The target is the toxin RelE from Bacteroidota.

Target sequence: MVREIIFFETHFIEFYQKQNAKVKGKIQYVFELLKQVDRVPEKFLKHLTGSNGLYEIRIDYQSNIYRIFCCFDQGKLVVLFNGFQKKT

Starting antibody Fv, numbered sequentially along each chain: VH: QITLKESGPTLVKPTQTLTLTCSFSGFSLTTKRLGVGWIRQPPGKALEWLALILSTGSKYHTTSLKTRLTISKDTSKNQVVLTMTNMDPVDTATYYCARNIITEIGNSYVLDIWGQGTTVTVSS VL: ELVLTQPPSVSAAPGQKVTISCSGSSSEFEDGYASWYQQLPGTAPKLLIYDNDKRPSGIPDRFSGSKSGTSATLGITGLQTGDEADYYCGTLDPDSPEHVFGGGTELTVL

The two are predicted to dock like this:
Amino acid sequence: MVREIIFFETHFIEFYQKQNAKVKGKIQYVFELLKQVDRVPEKFLKHLTGSNGLYEIRIDYQSNIYRIFCCFDQGKLVVLFNGFQKKT
Amino acid sequence: QITLKESGPTLVKPTQTLTLTCSFSGFSLTTKRLGVGWIRQPPGKALEWLALILSTGSKYHTTSLKTRLTISKDTSKNQVVLTMTNMDPVDTATYYCARNIITEIGNSYVLDIWGQGTTVTVSS
Amino acid sequence: ELVLTQPPSVSAAPGQKVTISCSGSSSEFEDGYASWYQQLPGTAPKLLIYDNDKRPSGIPDRFSGSKSGTSATLGITGLQTGDEADYYCGTLDPDSPEHVFGGGTELTVL
Repeated sequence: MVREIIFFETHFIEFYQKQNAKVKGKIQYVFELLKQVDRVPEKFLKHLTGSNGLYEIRIDYQSNIYRIFCCFDQGKLVVLFNGFQKKT
Repeated sequence: QITLKESGPTLVKPTQTLTLTCSFSGFSLTTKRLGVGWIRQPPGKALEWLALILSTGSKYHTTSLKTRLTISKDTSKNQVVLTMTNMDPVDTATYYCARNIITEIGNSYVLDIWGQGTTVTVSS
Repeated sequence: ELVLTQPPSVSAAPGQKVTISCSGSSSEFEDGYASWYQQLPGTAPKLLIYDNDKRPSGIPDRFSGSKSGTSATLGITGLQTGDEADYYCGTLDPDSPEHVFGGGTELTVL
């Protein structure tokens, strides 16, 4: 069985639809990890220390760095916001 | 105990659509971290990965052939189907299906069990 | 696009050791994981090594793998005439994403 991912409202979907095909592919690859792997490597999912259950999905594609905030609710991963891009 | 077998036509004319079926046993695509991939090998040449469908239904295609490839699954029948449009003599190859696993590391994809392959010739 | 490069051929005598290299064209391979496949003449490929250095059940320990930086290596000790085959390295290119094979290495046992 796979982990369920839920999107809060339309924030992330709107961000995702703006990305080019390569970035979408990388996001799909990371989300497959989140769905299918029980212990996700910290490279892709990190607990934010000092937060009350907040996590950061970490996606790197070439020189682009993306971070997506999420939490867990009743075993489901809830994507909270649109992603944001950090410049390197 | 785990087996995969490719089936479909062995001769196809140029421009026709090739449809190959992978029938497998000993595992199910209801199991997480599993998938079925397709690989081809032209005579005397290297392996070329074509496509993958995961148990989640997610699909991946080699970039160079993406517009020509369609992959689908029928989980209840333990079958995966590859369709390749507009066949050309250069597409003559042995076509394999193989089980893909995502290993416990999580970001490692490997083809652990392969079918015997089916040779497809594209000729008028 | 990630390209995996292997030598076209290698050879060694029975009982000797041989290594086969696999070099990745981009730094994405450095964080990735290598697999190795054996294809005996007229047969389908068989998985030999996964996750850089792990052997599936049934693969003898004279087959080994390693990876450092953007280079992966398959080692075969105690070479036997039955090891004469083509060997392919493979990995997932996460930027596509798609699986990538090297060009293959023909091992001759003389």

All structures and binding effects here are computed rather than measured, and may be mistaken.

## Mutant 1: heavy 106

Heavy Gly106Ile places a branched side chain in CDR-H3, where the glycine only grazes target Leu33 and Val37. Predicted affinity decreases, and the starting design remains the parent sequence. The mutant cannot be placed reliably on the target, so contacts offer no explanation. The loop may need glycine's small size or backbone freedom.

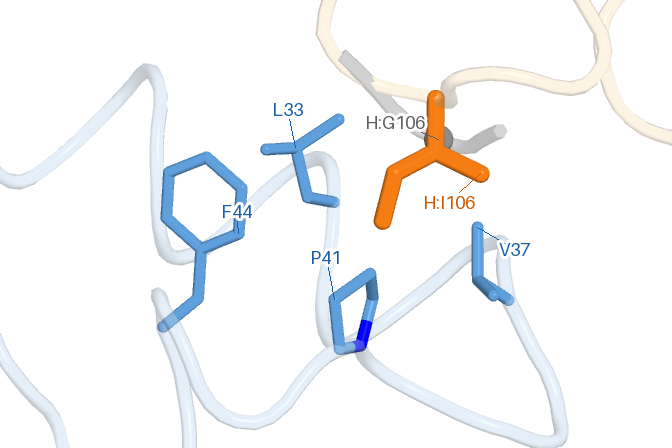
Heavy Gly106Ile near target Leu33, Val37, Pro41 and Phe44, with the old residue in gray, the new in orange and the target in blue. The close-ups each come from a single predicted structure, whose polar contacts are dashed; the text counts only contacts that most of the models share.

## Mutant 2: light 92 and 97

Light Leu92Phe and Pro97Asn alter CDR-L3 where it meets a target helix. Both original residues rest against target Tyr29, and the proline also touches Gly25. Predicted affinity increases greatly, and both substitutions enter the parent sequence.

Light Phe92 keeps the Tyr29 contact, while light Asn97 hydrogen bonds to the backbone of Gly25. Elsewhere, light Glu28 gains a salt bridge to target Lys26 and heavy Lys32 reaches target Val2, although heavy Arg33 and Asn107 lose some packing. An aromatic partner plausibly suits the tyrosine, and glycine leaves its backbone accessible to an amide, but this mutant cannot separate the two effects.

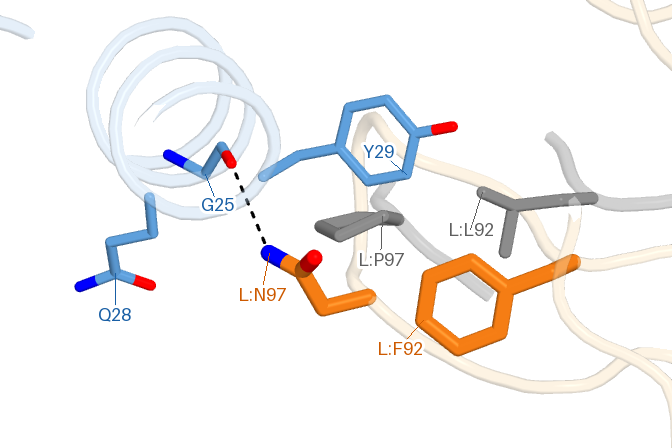
Light Leu92Phe and Pro97Asn beside target Gly25, Gln28 and Tyr29.

## Mutant 3: heavy 56 and light 97

Heavy Thr56Val is paired with light Asn97Lys. The threonine, in CDR-H2, hydrogen bonds to target Glu32 and lies against it and Gln36; the asparagine bonds to the target Gly25 backbone. The result is a large decrease in predicted affinity, and the parent sequence is kept.

No dependable model of the complex emerges. Valine resembles threonine in shape but lacks the hydroxyl, and lysine is longer than asparagine and charged, so either substitution could cost a hydrogen bond.

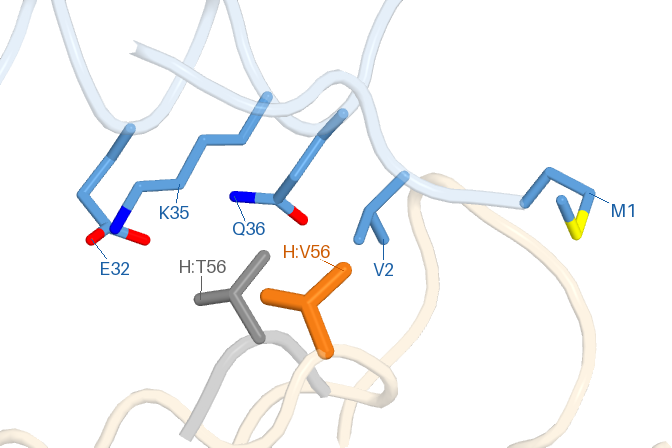
Heavy Thr56Val with target Glu32, Lys35 and Gln36.

## Mutant 4: heavy 54 and light 96

Heavy Leu54Thr replaces a CDR-H2 residue lying against target Glu32, and light Ser96Asp replaces a CDR-L3 residue that just brushes target Lys22. Predicted affinity is essentially unchanged, so neither is retained.

Heavy Thr54 adds a hydrogen bond to Glu32 and light Asp96 forms a salt bridge with Lys22, while the bridge from light Glu28 to target Lys26 disappears. New polar contacts must repay the cost of shedding water, and here the gains and losses may cancel.

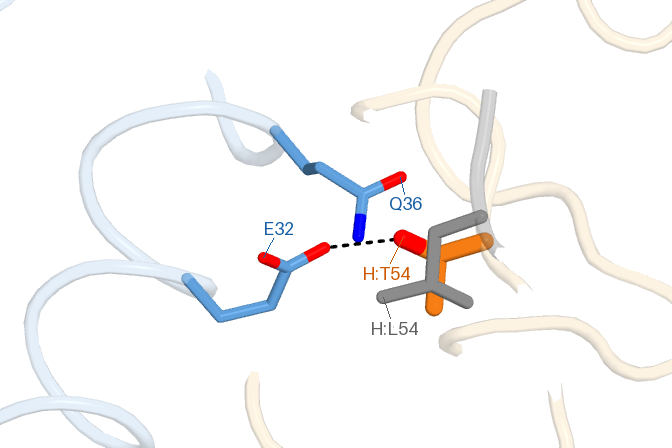
Heavy Leu54Thr next to target Glu32 and Gln36.

## Mutant 5: light 97

Light Asn97Ile exchanges the amide that bonds to the target Gly25 backbone for a hydrocarbon. This decreases predicted affinity, and asparagine stays.

Isoleucine touches target Gly25 and Lys26, but its side chain cannot hydrogen bond, and light Glu28 loses its salt bridge to Lys26. The single substitution suggests that a polar link to the backbone is worth more here than nonpolar packing.

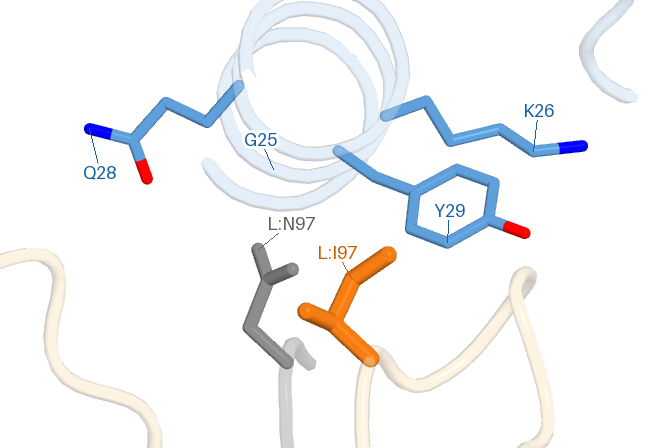
Light Asn97Ile among target Gly25, Lys26, Gln28 and Tyr29.

## Mutant 6: heavy 56

Heavy Thr56Met puts a long, flexible side chain where threonine hydrogen bonds to target Glu32 and contacts Gln36. Predicted affinity decreases sharply, and the parent sequence stands.

Methionine lies against target Met1 and Gln36 but no longer engages Glu32. The missing hydroxyl is a likely cause, consistent with the valine in mutant 3, although extra bulk may also matter.

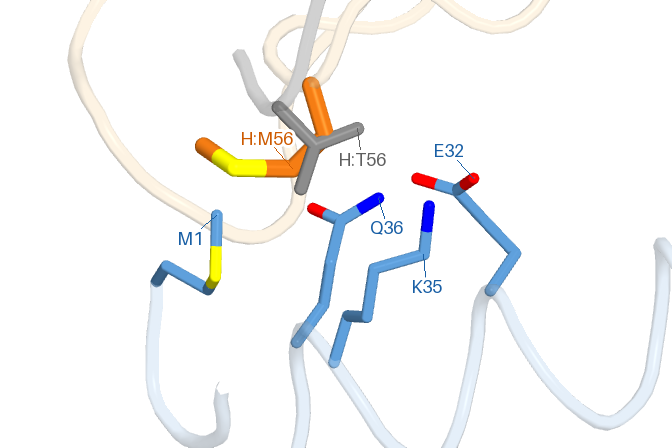
Heavy Thr56Met with target Met1, Glu32, Lys35 and Gln36.

## Mutant 7: light 95

Light Asp95Tyr replaces a CDR-L3 aspartate that forms a salt bridge with target Lys26 and touches Tyr61. An increase in predicted affinity follows, making this the parent sequence.

The new ring lies against target Lys22, Lys26 and Tyr61. Among other adjustments, light Glu28 moves its salt bridge from Lys26 to Lys22, and heavy Asn107 regains contact with target Leu33. Lysine carries a long hydrocarbon stem beneath its charge, so broad aromatic packing may outweigh the ion pair it replaces.

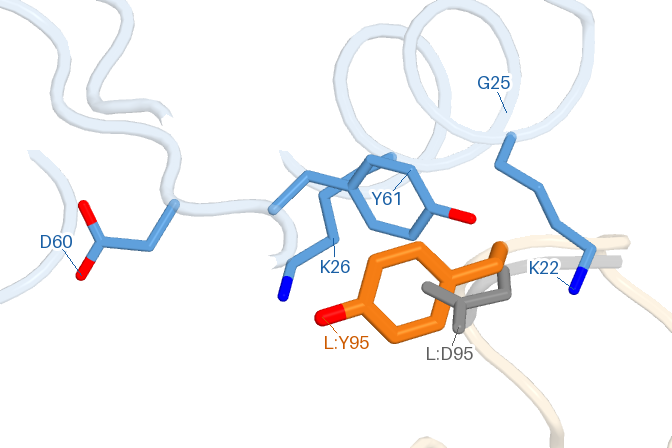
Light Asp95Tyr beside target Lys22, Lys26 and Tyr61.

## Mutant 8: heavy 32 and 60

Heavy Lys32Ser shortens a CDR-H1 residue that touches target Met1 and Gln36 and forms a salt bridge with Asp38. Heavy Tyr60Phe removes the hydroxyl from a CDR-H2 ring that scarcely reaches target Glu32. Predicted affinity increases, and both are carried forward.

Heavy Ser32 gives up the salt bridge, hydrogen bonds to the Met1 backbone and still touches Gln36. Heavy Phe60 makes only glancing contact with target Gln28 and Glu32. A short hydrogen bonding side chain may be cheaper to immobilize than lysine, but either substitution could account for the gain.

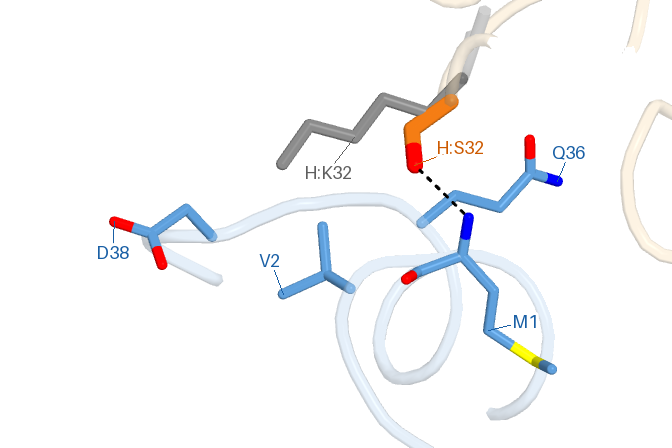
Heavy Lys32Ser near target Met1, Val2, Gln36 and Asp38.

## Mutant 9: heavy 55 and 107

Heavy Ser55Ala removes a CDR-H2 hydroxyl bonded to target Gln36. Heavy Asn107Leu changes a CDR-H3 residue that touches target Leu33 and Pro41 and bonds through its backbone to Tyr29. Predicted affinity holds steady, and the parent sequence is kept.

Alanine has no lasting target contact, whereas leucine preserves the asparagine's contacts and adds target Val37. Better coverage of this hydrophobic patch may offset the lost hydrogen bond, or both effects may be small.

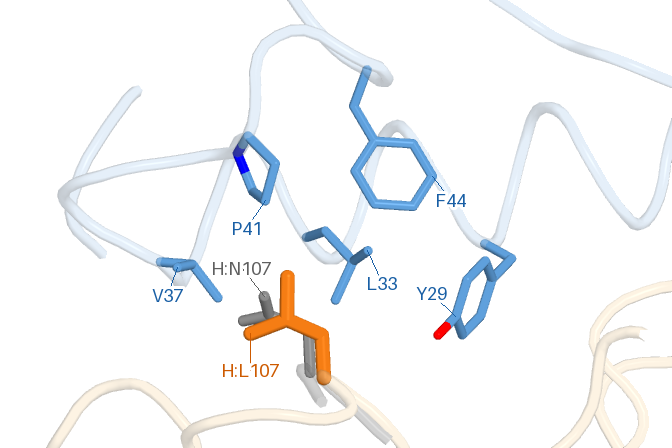
Heavy Asn107Leu with target Tyr29, Leu33, Val37 and Pro41.

## Mutant 10: light 28 and 94

Light Glu28Trp replaces the CDR-L1 salt bridge partner of target Lys22. Light Pro94Asp replaces a CDR-L3 proline that rests on target Lys26 and Tyr29 and shares a backbone-to-backbone hydrogen bond with Lys26. Together they greatly decrease predicted affinity and are discarded.

Tryptophan finds no stable contact. Aspartate forms salt bridges with target Lys26 and Lys43 and touches Tyr29 and Phe44, but light Tyr95 loses a hydrogen bond to Lys26 and some heavy chain packing disappears. The new ion pairs apparently cannot make up for losing the Lys22 bridge, proline's rigidity, or both.

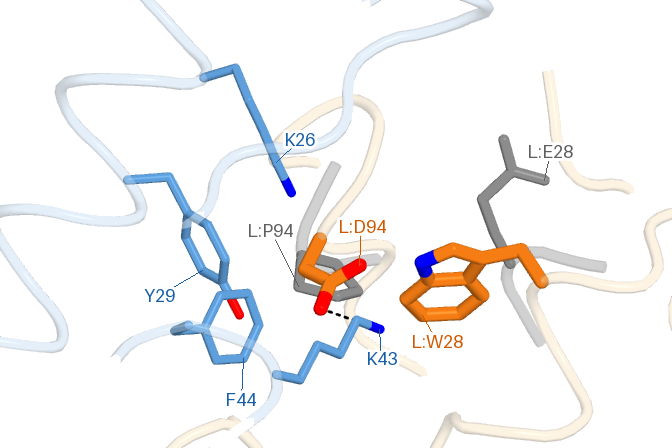
Light Glu28Trp and Pro94Asp with target Lys26, Tyr29, Lys43 and Phe44, the parent superimposed on the mutant's pose.

## Mutant 11: heavy 33 and 56

Heavy Arg33Leu changes a CDR-H1 residue that bonds through its backbone to target Gln36 and touches Val37. Heavy Thr56Ser trims a methyl group from the residue that bonds to target Glu32 and now lies against Lys35 and Gln36. Predicted affinity decreases steeply, and neither is adopted.

The bound arrangement is too uncertain to interpret. Since serine keeps the hydroxyl, the loss may reflect a need for threonine's methyl group, arginine's length and charge, or both.

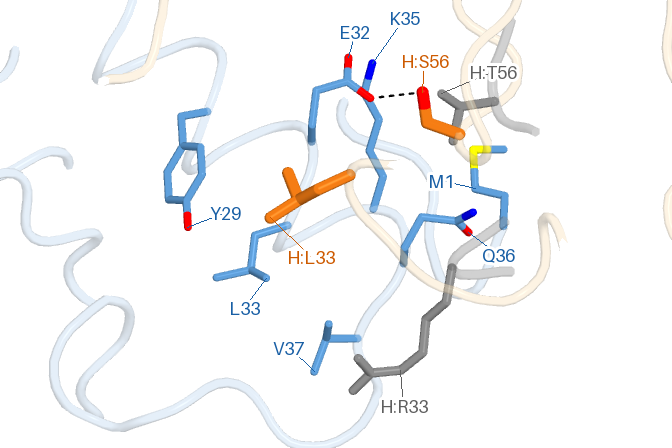
Heavy Arg33Leu and Thr56Ser near target Glu32, Lys35, Gln36 and Val37.

## Mutant 12: heavy 33 and light 94

Heavy Arg33Val shortens the residue beside target Gln36 and Val37, while light Pro94Tyr enlarges the one against target Lys26 and Tyr29. There is a large decrease in predicted affinity, leaving the parent sequence in place.

No trustworthy binding geometry is available to explain it. Both positions also changed in earlier unfavorable pairs, which suggests that they are sensitive without isolating either.

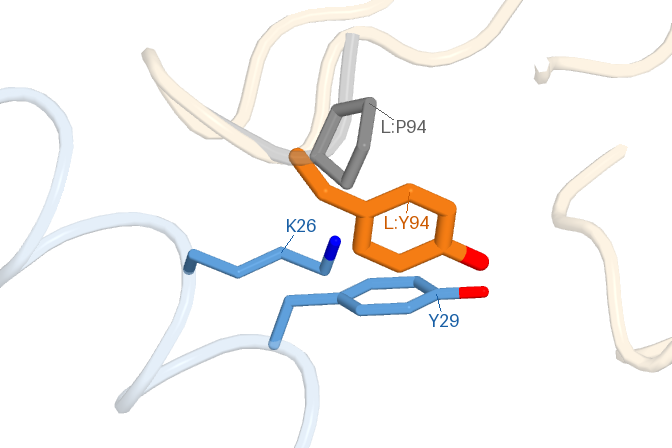
Light Pro94Tyr with target Lys26 and Tyr29, the mutant superimposed on the parent's pose.

## Mutant 13: heavy 33 and 54

Heavy Arg33Lys conserves the positive charge beside target Gln36 and Val37, and heavy Leu54Tyr puts a ring where leucine touches target Glu32. Predicted affinity stays about level, and the pair is not retained.

Heavy Lys33 keeps the backbone bond to Gln36, and heavy Tyr54 contacts both Glu32 and Gln36. Heavy Ser32 shifts its hydrogen bond from the target Met1 backbone to that of Gln36, while light Pro94 loses its backbone bond. Compared with the leucine and valine mutants, this hints that heavy position 33 prefers a long, basic residue.

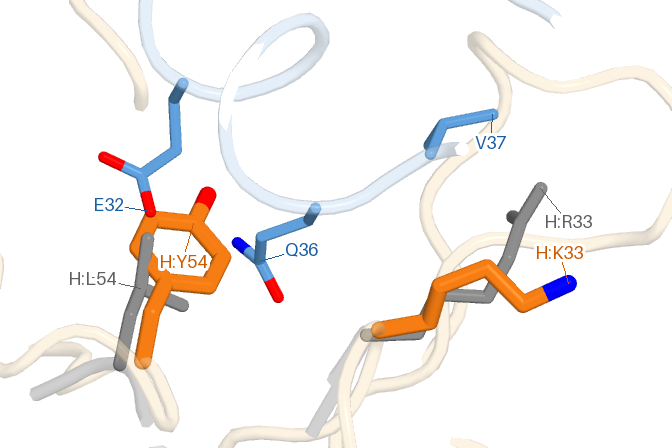
Heavy Arg33Lys and Leu54Tyr beside target Glu32, Gln36 and Val37.

## Mutant 14: heavy 30 and 32

Heavy Thr30Asn and Ser32Pro both lie in CDR-H1. The threonine has no persistent target contact; the serine bonds to the target Met1 backbone and touches Gln36. No appreciable change in predicted affinity results, and the parent sequence remains.

Heavy Asn30 is likewise unengaged, while heavy Pro32 nestles against target Met1, Val2 and Gln36. Compact packing may stand in for serine's hydrogen bond.

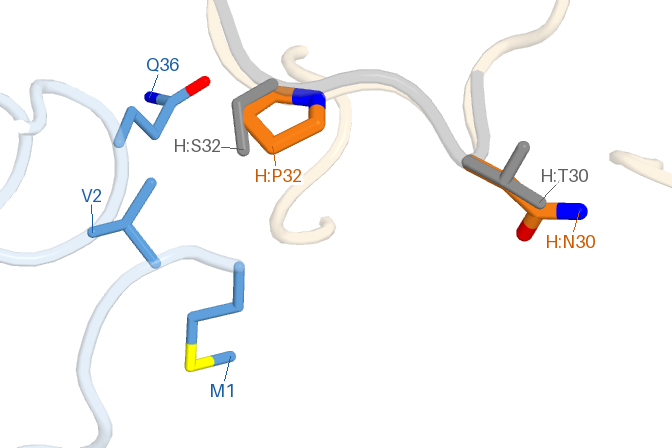
Heavy Thr30Asn and Ser32Pro with target Met1, Val2 and Gln36.

## Mutant 15: heavy 32 and light 95

Heavy Ser32Asp introduces a negative charge where serine meets target Met1 and Gln36. Light Tyr95Ile replaces the ring that contacts target Lys22, Lys26 and Tyr61 and hydrogen bonds to Lys26. Predicted affinity is much the same, and neither is kept.

Both new residues preserve the packing partners without the side-chain hydrogen bonds. The heavy chain gains contacts with target Gln36, Val37 and Phe44, while light Glu28 loses its salt bridge and light Pro94 its backbone bond. Packing may therefore be the main role of light position 95, though compensation is possible.

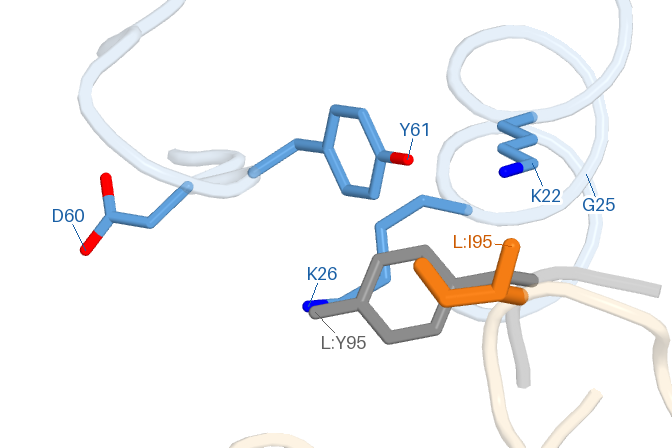
Light Tyr95Ile near target Lys22, Lys26 and Tyr61.

## The best sequence and what the target favors

Mutant 8 is the best design overall, combining heavy Lys32Ser and Tyr60Phe with light Leu92Phe, Asp95Tyr and Pro97Asn. Its predicted affinity is far above that of the starting design, and its interface is modelled with confidence.

Final sequence: VH: QITLKESGPTLVKPTQTLTLTCSFSGFSLTTSRLGVGWIRQPPGKALEWLALILSTGSKFHTTSLKTRLTISKDTSKNQVVLTMTNMDPVDTATYYCARNIITEIGNSYVLDIWGQGTTVTVSS VL: ELVLTQPPSVSAAPGQKVTISCSGSSSEFEDGYASWYQQLPGTAPKLLIYDNDKRPSGIPDRFSGSKSGTSATLGITGLQTGDEADYYCGTFDPYSNEHVFGGGTELTVL

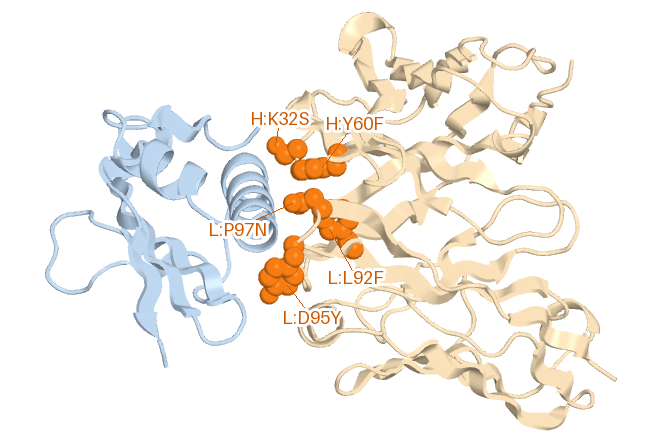
The final complex, with the target in pale blue, the antibody in pale orange and side chains that differ from the start as orange spheres.

The predictions favor an antibody that follows the largely helical target surface from Lys22 to Gln36. In the light chain, they favor Phe92 against target Tyr29 together with Asn97 bonding to the Gly25 backbone, and a bulky residue such as tyrosine at position 95 across target Lys22, Lys26 and Tyr61. Light Glu28 and Pro94 are best retained, although they were only changed alongside other residues.

In the heavy chain, the predictions favor Thr56, which joins Ser58 in hydrogen bonding to target Glu32, along with glycine at 106 and probably arginine or lysine at 33. Heavy Ile102, Asn107 and Tyr109 cover the patch around target Tyr29 and Leu33. Heavy position 32 accepts several compact side chains, and heavy 54, 55 and 107 appear tolerant in the pairs tested.

The substitutions to avoid are nonpolar replacements at heavy 56 or light 97 and bulk at heavy 106, and perhaps aliphatic residues at heavy 33. Added salt bridges are no guarantee of higher predicted affinity; this surface appears to reward close packing and well-placed hydrogen bonds from short side chains.